# Tuning an antibody Fv against a death-on-curing family toxin

The target was a type II toxin-antitoxin system death-on-curing family toxin from Gammaproteobacteria.

Target sequence: MDELSVYYFDVSHAISLHDWIIQETGGLPGIYPDGKGKLESMLEHIKNDVYYPTFEEKLVHLIYSINKLHIFLDGNKRSSLVLANYLLELNGYDYCIKSFLLKWKISLFGLPKVK

Starting Fv, numbered sequentially along each chain: VH: QVQLQQSGADLVRPGASVKLSCTASGFTYGPPIFHWVKQRPEQGLEWIGRIVLPNGRTKYAPKFQDKATLTADTSSNTAYLQLSSLTSEDTAVYYCGRDFWISSWGQGTTLTVSS VL: DIVMTQSQKLMSTSVGDRVSITCKASQIEDPDVAWYQQKPGQSPKPLIYLDSQRHTGVPDRFTGSGSGTDFTLTINNVQSDDLADYFCLQLYKTPWTFGAGTKLELK

Modelled complex:
């Protein structure tokens, strides 16, 4: 994969996929008042190859930041995984997010719940 | 809920090409990923490949790389499967499916390749 | 490629029974397994995703379980409407691969 040619989704895609996973699995829909702006800023930030030179570093930061910033009222953990998986698919990876987490020994233990 | 409507049954000659379509309708928030699956009588289901919207990124099963071409039209939410150099082995029912887990399936398109 | 093996091609049962349909992955990876029901002349109907999660509208008598390489779809209190073909699918590493299917029919 050419890491300099990463295709990124935008904020509207992110919100749409959050709404979808809440509909499929249950929970409270919605986004905090400043959530859209925080999400937009984070999505622009991961594009910076100086701070995130590899696709894997961008992916890890995406997952972590959605949970840390408490963007959505509910389902931040589920949404972070769905969005990470979409980023993988957009960029032609041949495995799902579950496989990525196992390969890189990334634990979701301790990620905060949305309040 | 997403509904997938596929193009109608087709009867074609060996050596020709055919283009099958799959249009998603209903207001959908889910991952815009279309899959194609082949099913032959007395045989199981075979995943052909997937196309990711909006950028059109594709992934093919190795056995279909020289047979199938996946394209899509984001504006009409329609995915296409083109099959080339048709032989009797291409006689099958072809399904489209949508999202990460292929949670929605079209009704299937029967393709018959006959002399 | 990951091969998904459904060793039971045909299972005979009676209404009210409990049946277990198995699917084994050829590699030691923790595959993301889905299950589908298919009746003659119809497209597959999703039942289970992510090994054990039921799709919306699927009765709770259908349960998915397993880990590692061994996965099971269990149908409790079989109904006549459950007589169909059942397929597993791994969604972990491309190419995505289906099991060959298990036909459930009435004794």
């Amino acid at each position: 994969m050419d890491e300099l040619s990463v295709y990124y989704f935008d904020v509207s895609h992110a919100i749409s996929l959050h709404d979808w996973i809440i509909q499929e699995t249950g929970g409270l829909p919605g986004i905090y008042p400043d959530g859209k702006g925080k999400l937009e800023s984070m999505l622009e930030h991961i594009k910076n190859d100086v701070y995130y030179p590899t696709f894997e570093e961008k992916l890890v930061h995406l997952i972590y930041s959605i949970n840390k910033l408490h963007i959505f009222l509910d389902g931040n953990k589920r949404s972070s995984l769905v969005l990470a998986n979409y980023l993988l698919e957009l960029n032609g990876y041949d495995y799902c997010i579950k496989s990525f987490l196992l390969k890189w020994k990334i634990s979701l233990f301790g990620l905060p719940k949305v309040k | 809920q997403v509904q997938l409507q596929q193009s109608g049954a087709d009867l074609v000659r060996p050596g020709a090409s055919v283009k099958l379509s799959c249009t998603a309708s209903g207001f959908t928030y889910g991952p815009p990923i279309f899959h194609w699956v082949k099913q032959r009588p007395e045989q199981g289901l075979e995943w052909i490949g997937r196309i990711v919207l909006p950028n059109g990124r594709t992934k093919y099963a190795p056995k279909f790389q020289d047979k199938a071409t996946l394209t899509a039209d984001t504006s009409s939410n329609t995915a296409y499967l083109q099959l080339s150099s048709l032989t009797s082995e291409d006689t099958a029912v072809y399904y489209c499916g949508r999202d990460f887990w292929i949670s929605s399936w079209g009704q299937g398109t029967t393709l018959t390749v006959s002399s | 490629d990951i091969v998904m093996t459904q060793s039971q091609k045909l299972m005979s049962t009676s209404v009210g029974d409990r049946v277990s349909i198995t699917c084994k992955a050829s590699q030691i990876e923790d595959p993301d397994v889905a299950w589908y029901q298919q009746k003659p002349g119809q497209s597959p109907k999703p039942l289970i995703y992510l090994d054990s999660q039921r799709h919306t509208g699927v009765p709770d008598r259908f349960t998915g379980s397993g880990s590692g390489t061994d996965f099971t779809l269990t149908i409790n209190n079989v109904q006549s409407d459950d007589l169909a073909d059942y397929f597993c699918l791994q969604l972990y590493k491309t190419p995505w691969t289906f099991g060959a299917g298990t036909k459930l029919e009435l004794k």

All structures and binding outcomes here are computed predictions, with no affinity experiments behind them.

## The light-chain loops and the edge of CDR-H2

The first variant, L:K93R in CDR-L3, left computed binding about the same. (H: and L: mark the antibody's heavy and light chains; residues without a prefix belong to the target.) The lysine had only grazed Asp94, and the equally positive arginine made similarly faint contact with Asp94 and Tyr95. Nearby, L:Asp30 traded its packing and salt bridge with Lys98 for a hydrogen bond from its own backbone. The starting design remained the baseline, the running best on which each variant was built and against which it was judged.

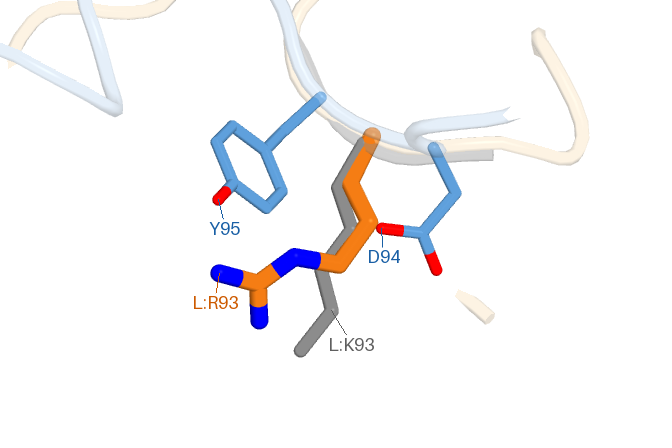
L:K93R beside Asp94 and Tyr95, with the old side chain in gray, the new one in orange and target residues in blue. Dashes in these pictures mark polar contacts in a single prediction; the text counts only contacts that most of the models share.

The next variant combined H:K59M in CDR-H2, L:P31V and L:D32N in CDR-L1, and L:Y49F in the framework. It was predicted to bind more tightly and became the baseline. H:Met59 kept the lysine's contact with Asp94 and also lay against Gly92. L:Val31 stayed at the fringe of Lys98, L:Asn32 came just within reach of Cys96 and Lys98, and L:Phe49 brushed Glu24 as well as Thr25.

Elsewhere, H:Val52 gained contact with Tyr86, H:Pro54 with His13 and H:Phe100 with Trp20. Closer seating of the heavy chain may explain the gain, though no single mutation could be credited.

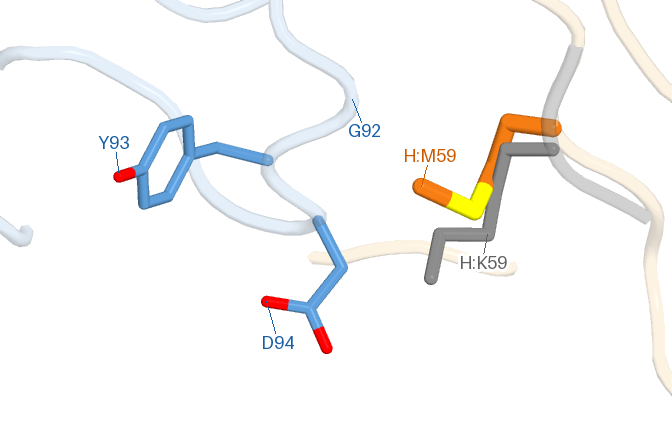
H:K59M with target residues Gly92, Tyr93 and Asp94.

L:K93F was expected to leave affinity essentially unchanged, and it was set aside. In this baseline the lysine rested against Asp94, whereas phenylalanine lay against Tyr95. Aromatic rings often pair well, but this looked like an even exchange of contacts.

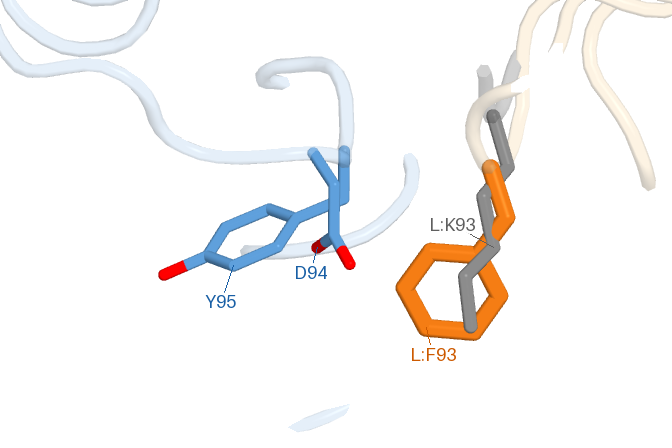
L:K93F with target residues Asp94 and Tyr95.

In CDR-H2, H:R57K made no clear difference to predicted binding and was not kept. Lysine covered Leu90, Asn91 and Gly92 as arginine had, but lacked its hydrogen bond to the Leu90 backbone. The contacts of H:Val52 with Tyr86 and H:Pro54 with His13 also disappeared. A long side chain lying across this patch apparently sufficed without the hydrogen bond.

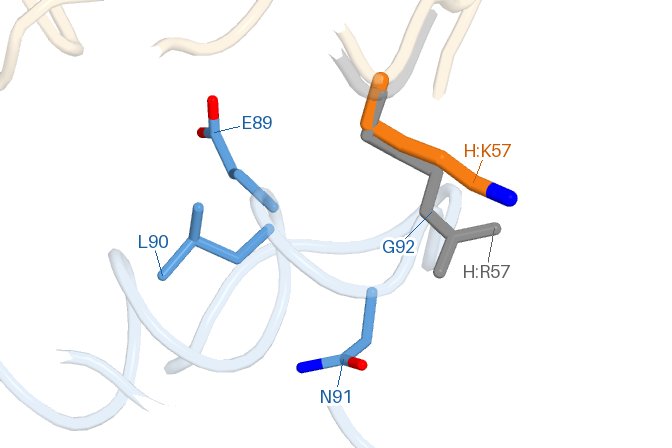
H:R57K beside the target stretch from Glu89 to Gly92.

## Around Glu89 and Trp20

With H:R50N, at the base of CDR-H2, computed binding went down, so the arginine stayed. It had lain against Glu89, formed a salt bridge with it and hydrogen-bonded to the Tyr93 backbone. The shorter, neutral asparagine hardly reached Glu89. H:Val52 also lost Tyr86, and L:Thr94 lost a hydrogen bond to the Asp94 backbone. Arginine's combination of reach and positive charge probably suited this acidic spot.

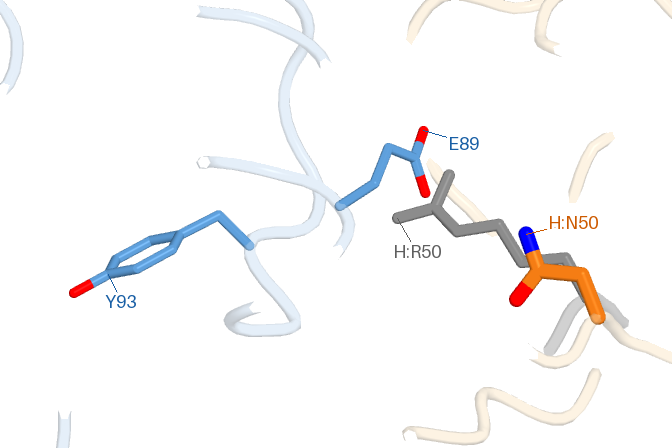
H:R50N with target residues Glu89 and Tyr93.

H:F100W, in CDR-H3, was predicted to destabilize the complex severely and was dropped. Phenylalanine had nestled among Trp20, Val82, Asn85, Tyr86 and Glu89, all on target helices. Tryptophan lost Glu89 but kept the others. That modest change hardly accounted for so large a penalty; the bulkier double ring may have fitted poorly between the helices.

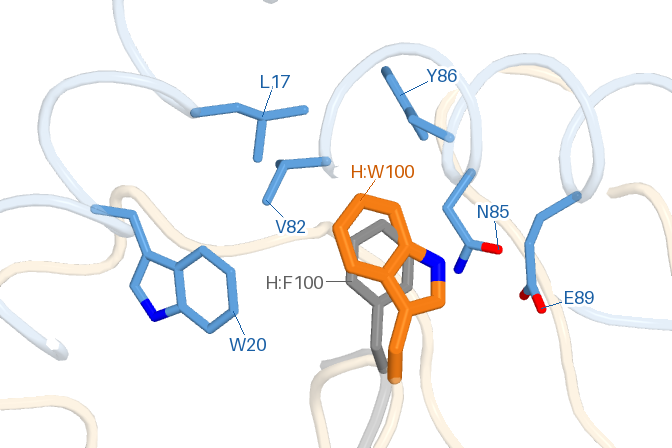
H:F100W among Leu17, Trp20, Val82, Asn85, Tyr86 and Glu89 of the target.

A variant carrying H:V52N in CDR-H2, L:R54E in CDR-L2 and L:Y92K in CDR-L3 was predicted to bind far more weakly. H:Val52 had offered a nonpolar surface to Tyr86, Glu89 and Leu90, and the polar asparagine retained only Leu90. L:Lys92 touched Cys96 and hydrogen-bonded to Ser99, but lacked the tyrosine's backbone-to-backbone hydrogen bond with Cys96. L:Glu54 just grazed Glu24, where arginine had made no lasting contact.

The hydrogen bonds from H:Arg50 to Tyr93 and from the H:Leu53 backbone to Tyr86 vanished too, and new contacts, including one between L:His55 and Glu24, did not compensate. Both chains were disturbed, so the cause could not be narrowed to one mutation. None was kept.

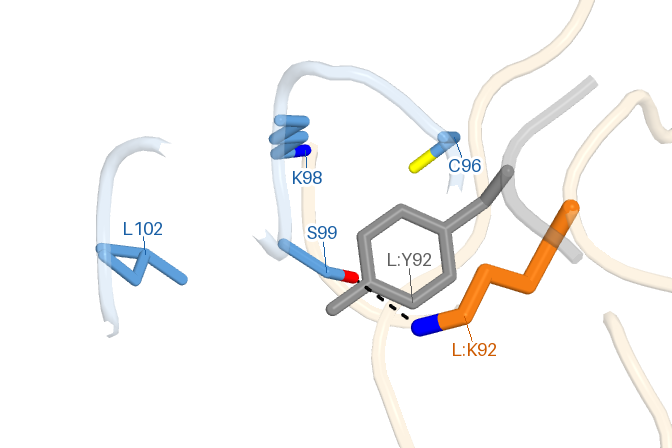
L:Y92K with target residues Cys96, Lys98, Ser99 and Leu102.

H:N55L, H:M59Q, H:W101Y and L:K93N were tried together and were expected to reduce affinity greatly, leaving the baseline in place. In CDR-H2, H:Leu55 still met Tyr7, but its hydrocarbon side chain could not replace asparagine's hydrogen bond to the Leu90 backbone. H:Gln59 kept Asp94 and lost Gly92. In CDR-H3, the smaller H:Tyr101 kept Trp20 and lost Ile21, while L:Asn93 only skimmed Asp94, Tyr95 and Ser99. Several losses may have added up, outweighing new hydrogen bonds from L:His55 and L:Thr56 around Gln23 and Glu24.

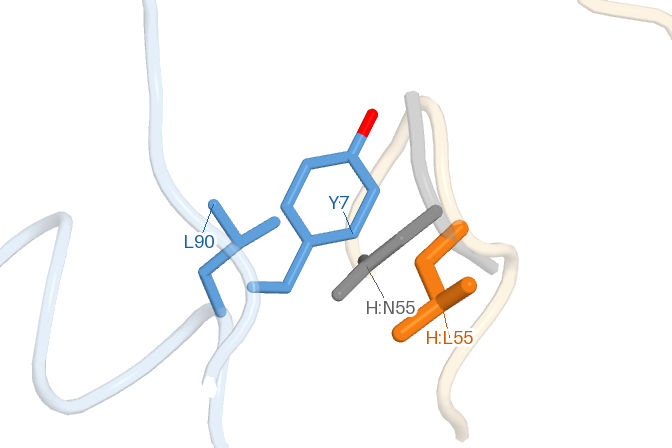
H:N55L with target residues Tyr7 and Leu90.

When H:F27D and H:P31R in CDR-H1 were combined with H:N55D, computed binding fell sharply, and the variant was discarded. Beforehand, H:Pro31 had rested on Leu17 and Trp20, H:Asn55 had engaged Tyr7 and the Leu90 backbone, and H:Phe27 had made no persistent target contact. The mutated Fv could not be placed reliably on the target, so its contacts were unknown. New charges beside nonpolar surfaces were a plausible cause, as was a change in loop shape.

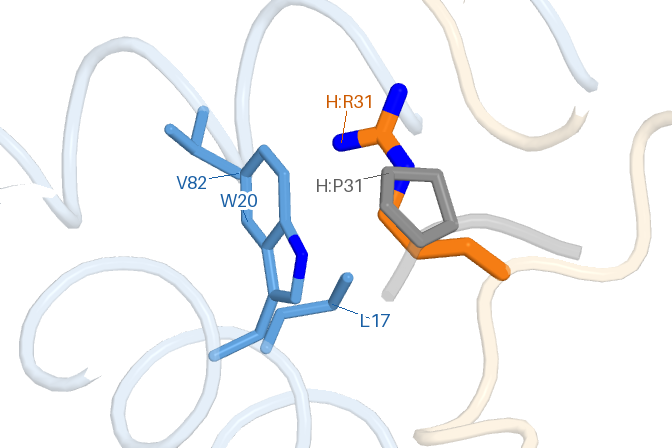
H:P31R with target residues Leu17, Trp20 and Val82.

H:F100N was predicted to destabilize the complex, and phenylalanine was retained. The small, polar asparagine made only glancing contact with Val82 and Asn85, giving up Trp20, Tyr86 and Glu89. L:Thr56 gained hydrogen bonds to the backbone of Gln23 and Glu24 without making up the deficit. Alongside the tryptophan result, this suggested a site that needed filling but had limited room.

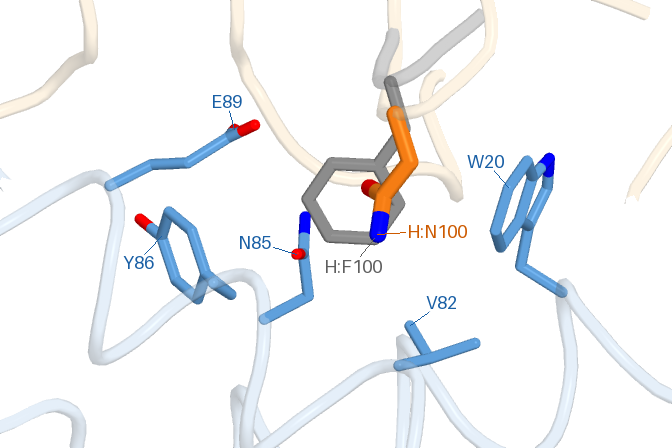
H:F100N among Trp20, Val82, Asn85, Tyr86 and Glu89 of the target.

## CDR-L3 and the stretch around Cys96

L:Y92L had little effect on expected affinity and was not adopted. Leucine preserved the backbone-to-backbone hydrogen bond with Cys96 and the contact with Ser99, and it also reached Lys98. Main-chain pairing does not require an aromatic ring, which may be why another sizeable hydrophobic residue served about equally well.

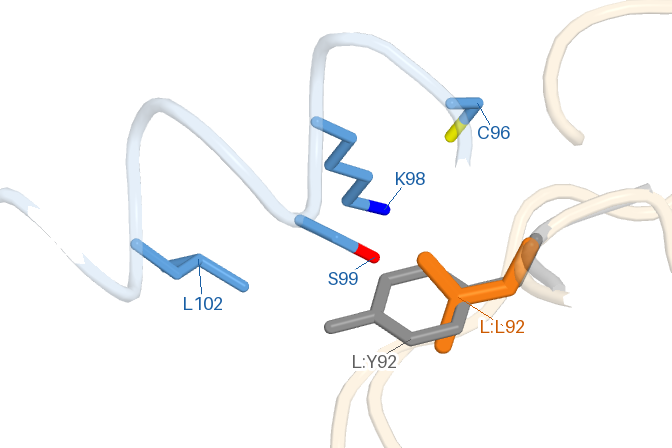
L:Y92L with target residues Cys96, Lys98, Ser99 and Leu102.

The combination of H:F34Y in CDR-H1 with L:L91T and L:K93F in CDR-L3 was expected to enhance affinity, and all three entered the baseline. L:Phe93 again exchanged the lysine's contact with Asp94 for one with Tyr95. L:Thr91, like the leucine before it, only brushed Cys96, and neither H:Phe34 nor H:Tyr34 steadily touched the target. H:Phe100 gained Leu17, while L:Thr94 lost a hydrogen bond to the Asp94 backbone.

Because L:K93F alone had been neutral, the gain presumably involved one or both of its companions, perhaps through the way they supported the loops. The contacts did not settle the matter.

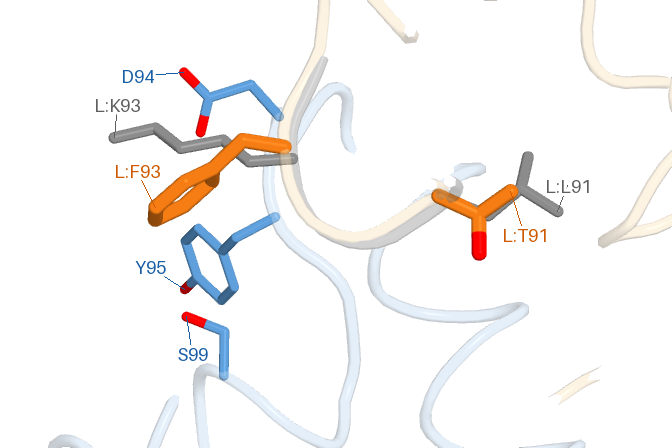
L:K93F and L:L91T with target residues Asp94, Tyr95 and Ser99.

Further along CDR-L3, L:W96Y was predicted to stabilize the complex and was carried forward. Tryptophan had made no sustained target contact, whereas tyrosine came to the edge of Glu89; meanwhile H:Phe100 let go of Leu17. A smaller ring with a hydroxyl might sit more comfortably near that carboxylate, but so faint a contact gave little explanation.

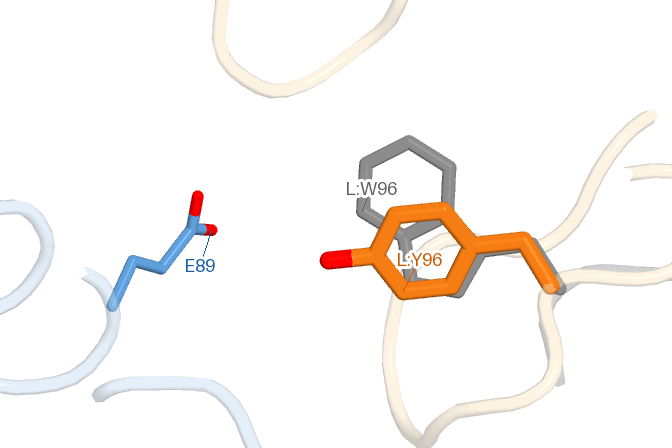
L:W96Y near target residue Glu89.

Next came H:Y29V, L:D30S, L:F49H and L:Y92L, a variant predicted to bind more weakly and not retained. Each mutation shrank a side chain. H:Val29 held on to Trp20 but lost Asp19, L:Ser30 withdrew from Lys98, and L:His49 no longer met Thr25. L:Leu92 kept the Cys96 backbone hydrogen bond and the Ser99 contact, but not the packing that tyrosine now made against Cys96 and Lys98. The penalty may have reflected this general thinning of the interface, since L:Y92L alone had been tolerated on an earlier baseline.

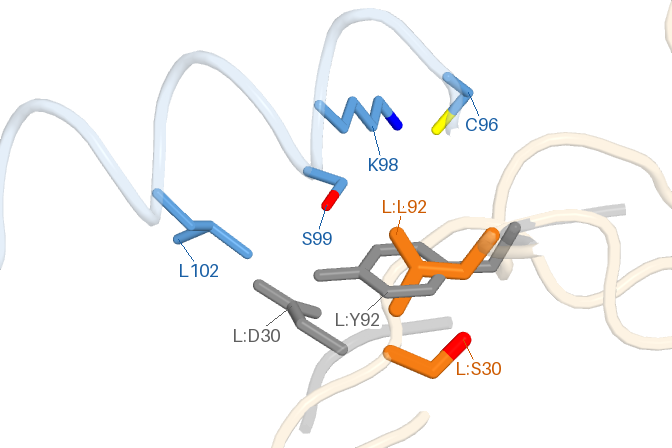
L:Y92L and L:D30S with target residues Cys96, Lys98, Ser99 and Leu102.

## Loops facing the target helices

After H:P32A in CDR-H1, computed binding stayed about level, and the baseline stood. Alanine lost the proline's contact with Tyr86, but neighboring H:Pro31 took up contact with that ring. One nonpolar residue seemed able to cover for the other.

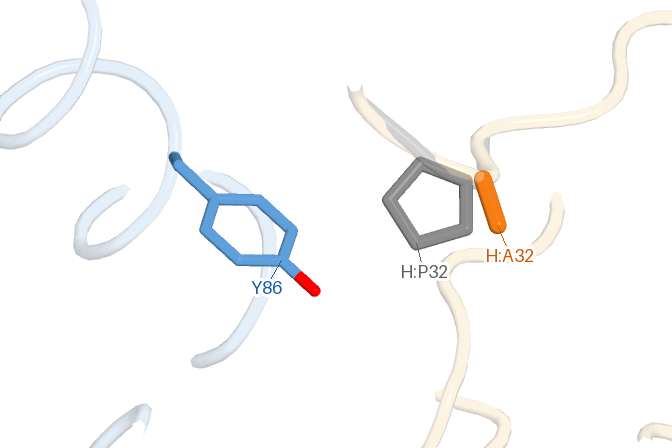
H:P32A near target residue Tyr86.

H:F100W, repeated on the updated baseline, was expected to reduce affinity greatly and was rejected. This time tryptophan kept all of phenylalanine's partners and even added a hydrogen bond to Glu89. Missing contacts therefore could not explain both tryptophan results. Crowding or strain was a more consistent inference, since a side chain can touch the same neighbors and still fit badly.

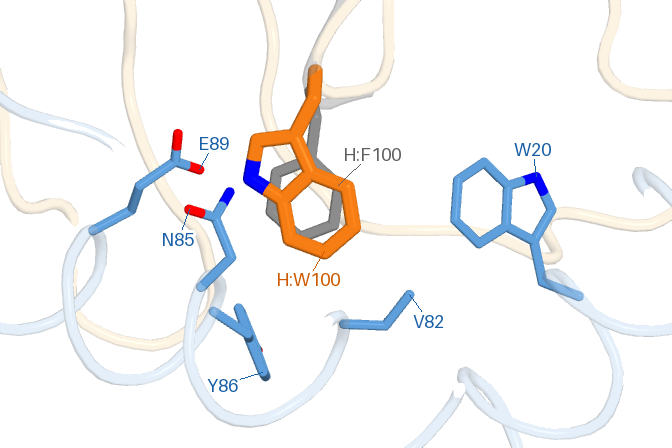
H:F100W with target residues Trp20, Val82, Asn85, Tyr86 and Glu89.

The CDR-L1 mutation L:D30E was predicted to leave the complex about as stable as before and was not kept. Aspartate had rested against Lys98, and the longer glutamate added a salt bridge to it. The baseline already engaged that lysine through a salt bridge from L:Asp51 and hydrogen bonds from L:Asn32 and the L:Val31 backbone, so another partner may have had little to offer.

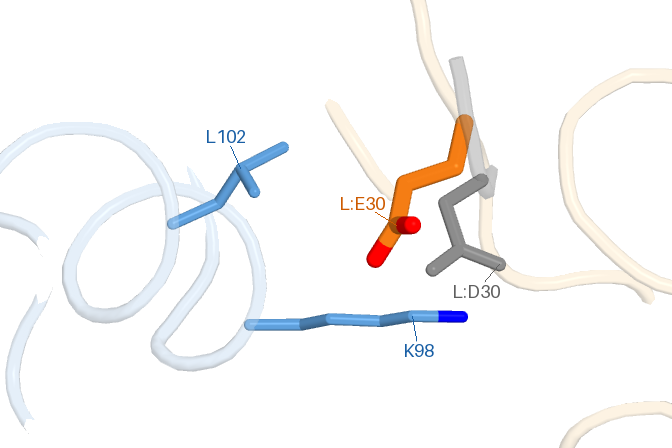
L:D30E with target residues Lys98 and Leu102.

With H:Y29M in CDR-H1, predicted affinity was about the same, and the tyrosine stayed. Its ring had covered Asp19 and Trp20, while methionine scarcely reached Trp20. Adjacent H:Thr28 gained contacts with Trp20 and Gln23, which possibly offset the loss.

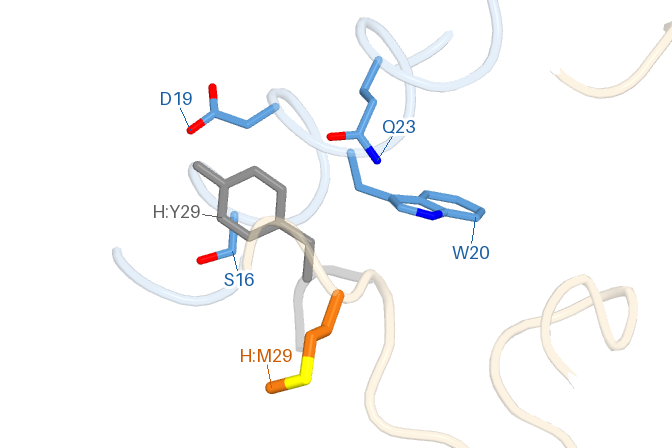
H:Y29M with target residues Ser16, Asp19, Trp20 and Gln23.

## The interface as a whole

The best design was the baseline established by L:W96Y, and it was predicted to bind far more tightly than the starting Fv. It carried H:F34Y, H:K59M, L:P31V, L:D32N, L:Y49F, L:L91T, L:K93F and L:W96Y.

Final Fv: VH: QVQLQQSGADLVRPGASVKLSCTASGFTYGPPIYHWVKQRPEQGLEWIGRIVLPNGRTMYAPKFQDKATLTADTSSNTAYLQLSSLTSEDTAVYYCGRDFWISSWGQGTTLTVSS VL: DIVMTQSQKLMSTSVGDRVSITCKASQIEDVNVAWYQQKPGQSPKPLIFLDSQRHTGVPDRFTGSGSGTDFTLTINNVQSDDLADYFCLQTYFTPYTFGAGTKLELK

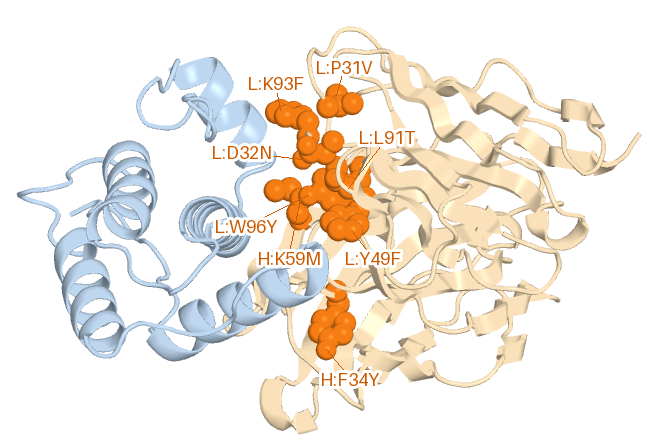
The final complex, with the target in pale blue, the binder in pale orange and side chains that differ from the start as orange spheres.

The predictions most clearly favored phenylalanine at H:100, fitted among Trp20, Val82, Asn85, Tyr86 and Glu89, and a long, positive arginine at H:50 to pair with Glu89. Near the same glutamate, they preferred tyrosine to tryptophan at L:96. Evidence from combined mutations was less specific, but supported nonpolar residues at H:31 and H:52, a hydrogen-bonding asparagine at H:55, methionine at H:59 and tryptophan at H:101 against Trp20.

On the light chain, the favored designs paired the backbones of L:92 and L:94 with Cys96 and Asp94, and surrounded Lys98 with polar and acidic groups. Positions H:29, H:32, H:57, L:30, L:92 and L:93 each tolerated the single substitutions tried. The predictions argued against replacing H:Phe100 with a bulkier ring or a small polar residue, giving up the H:Arg50 salt bridge, adding several charges across CDR-H1 and CDR-H2, or trimming several outlying contacts at once.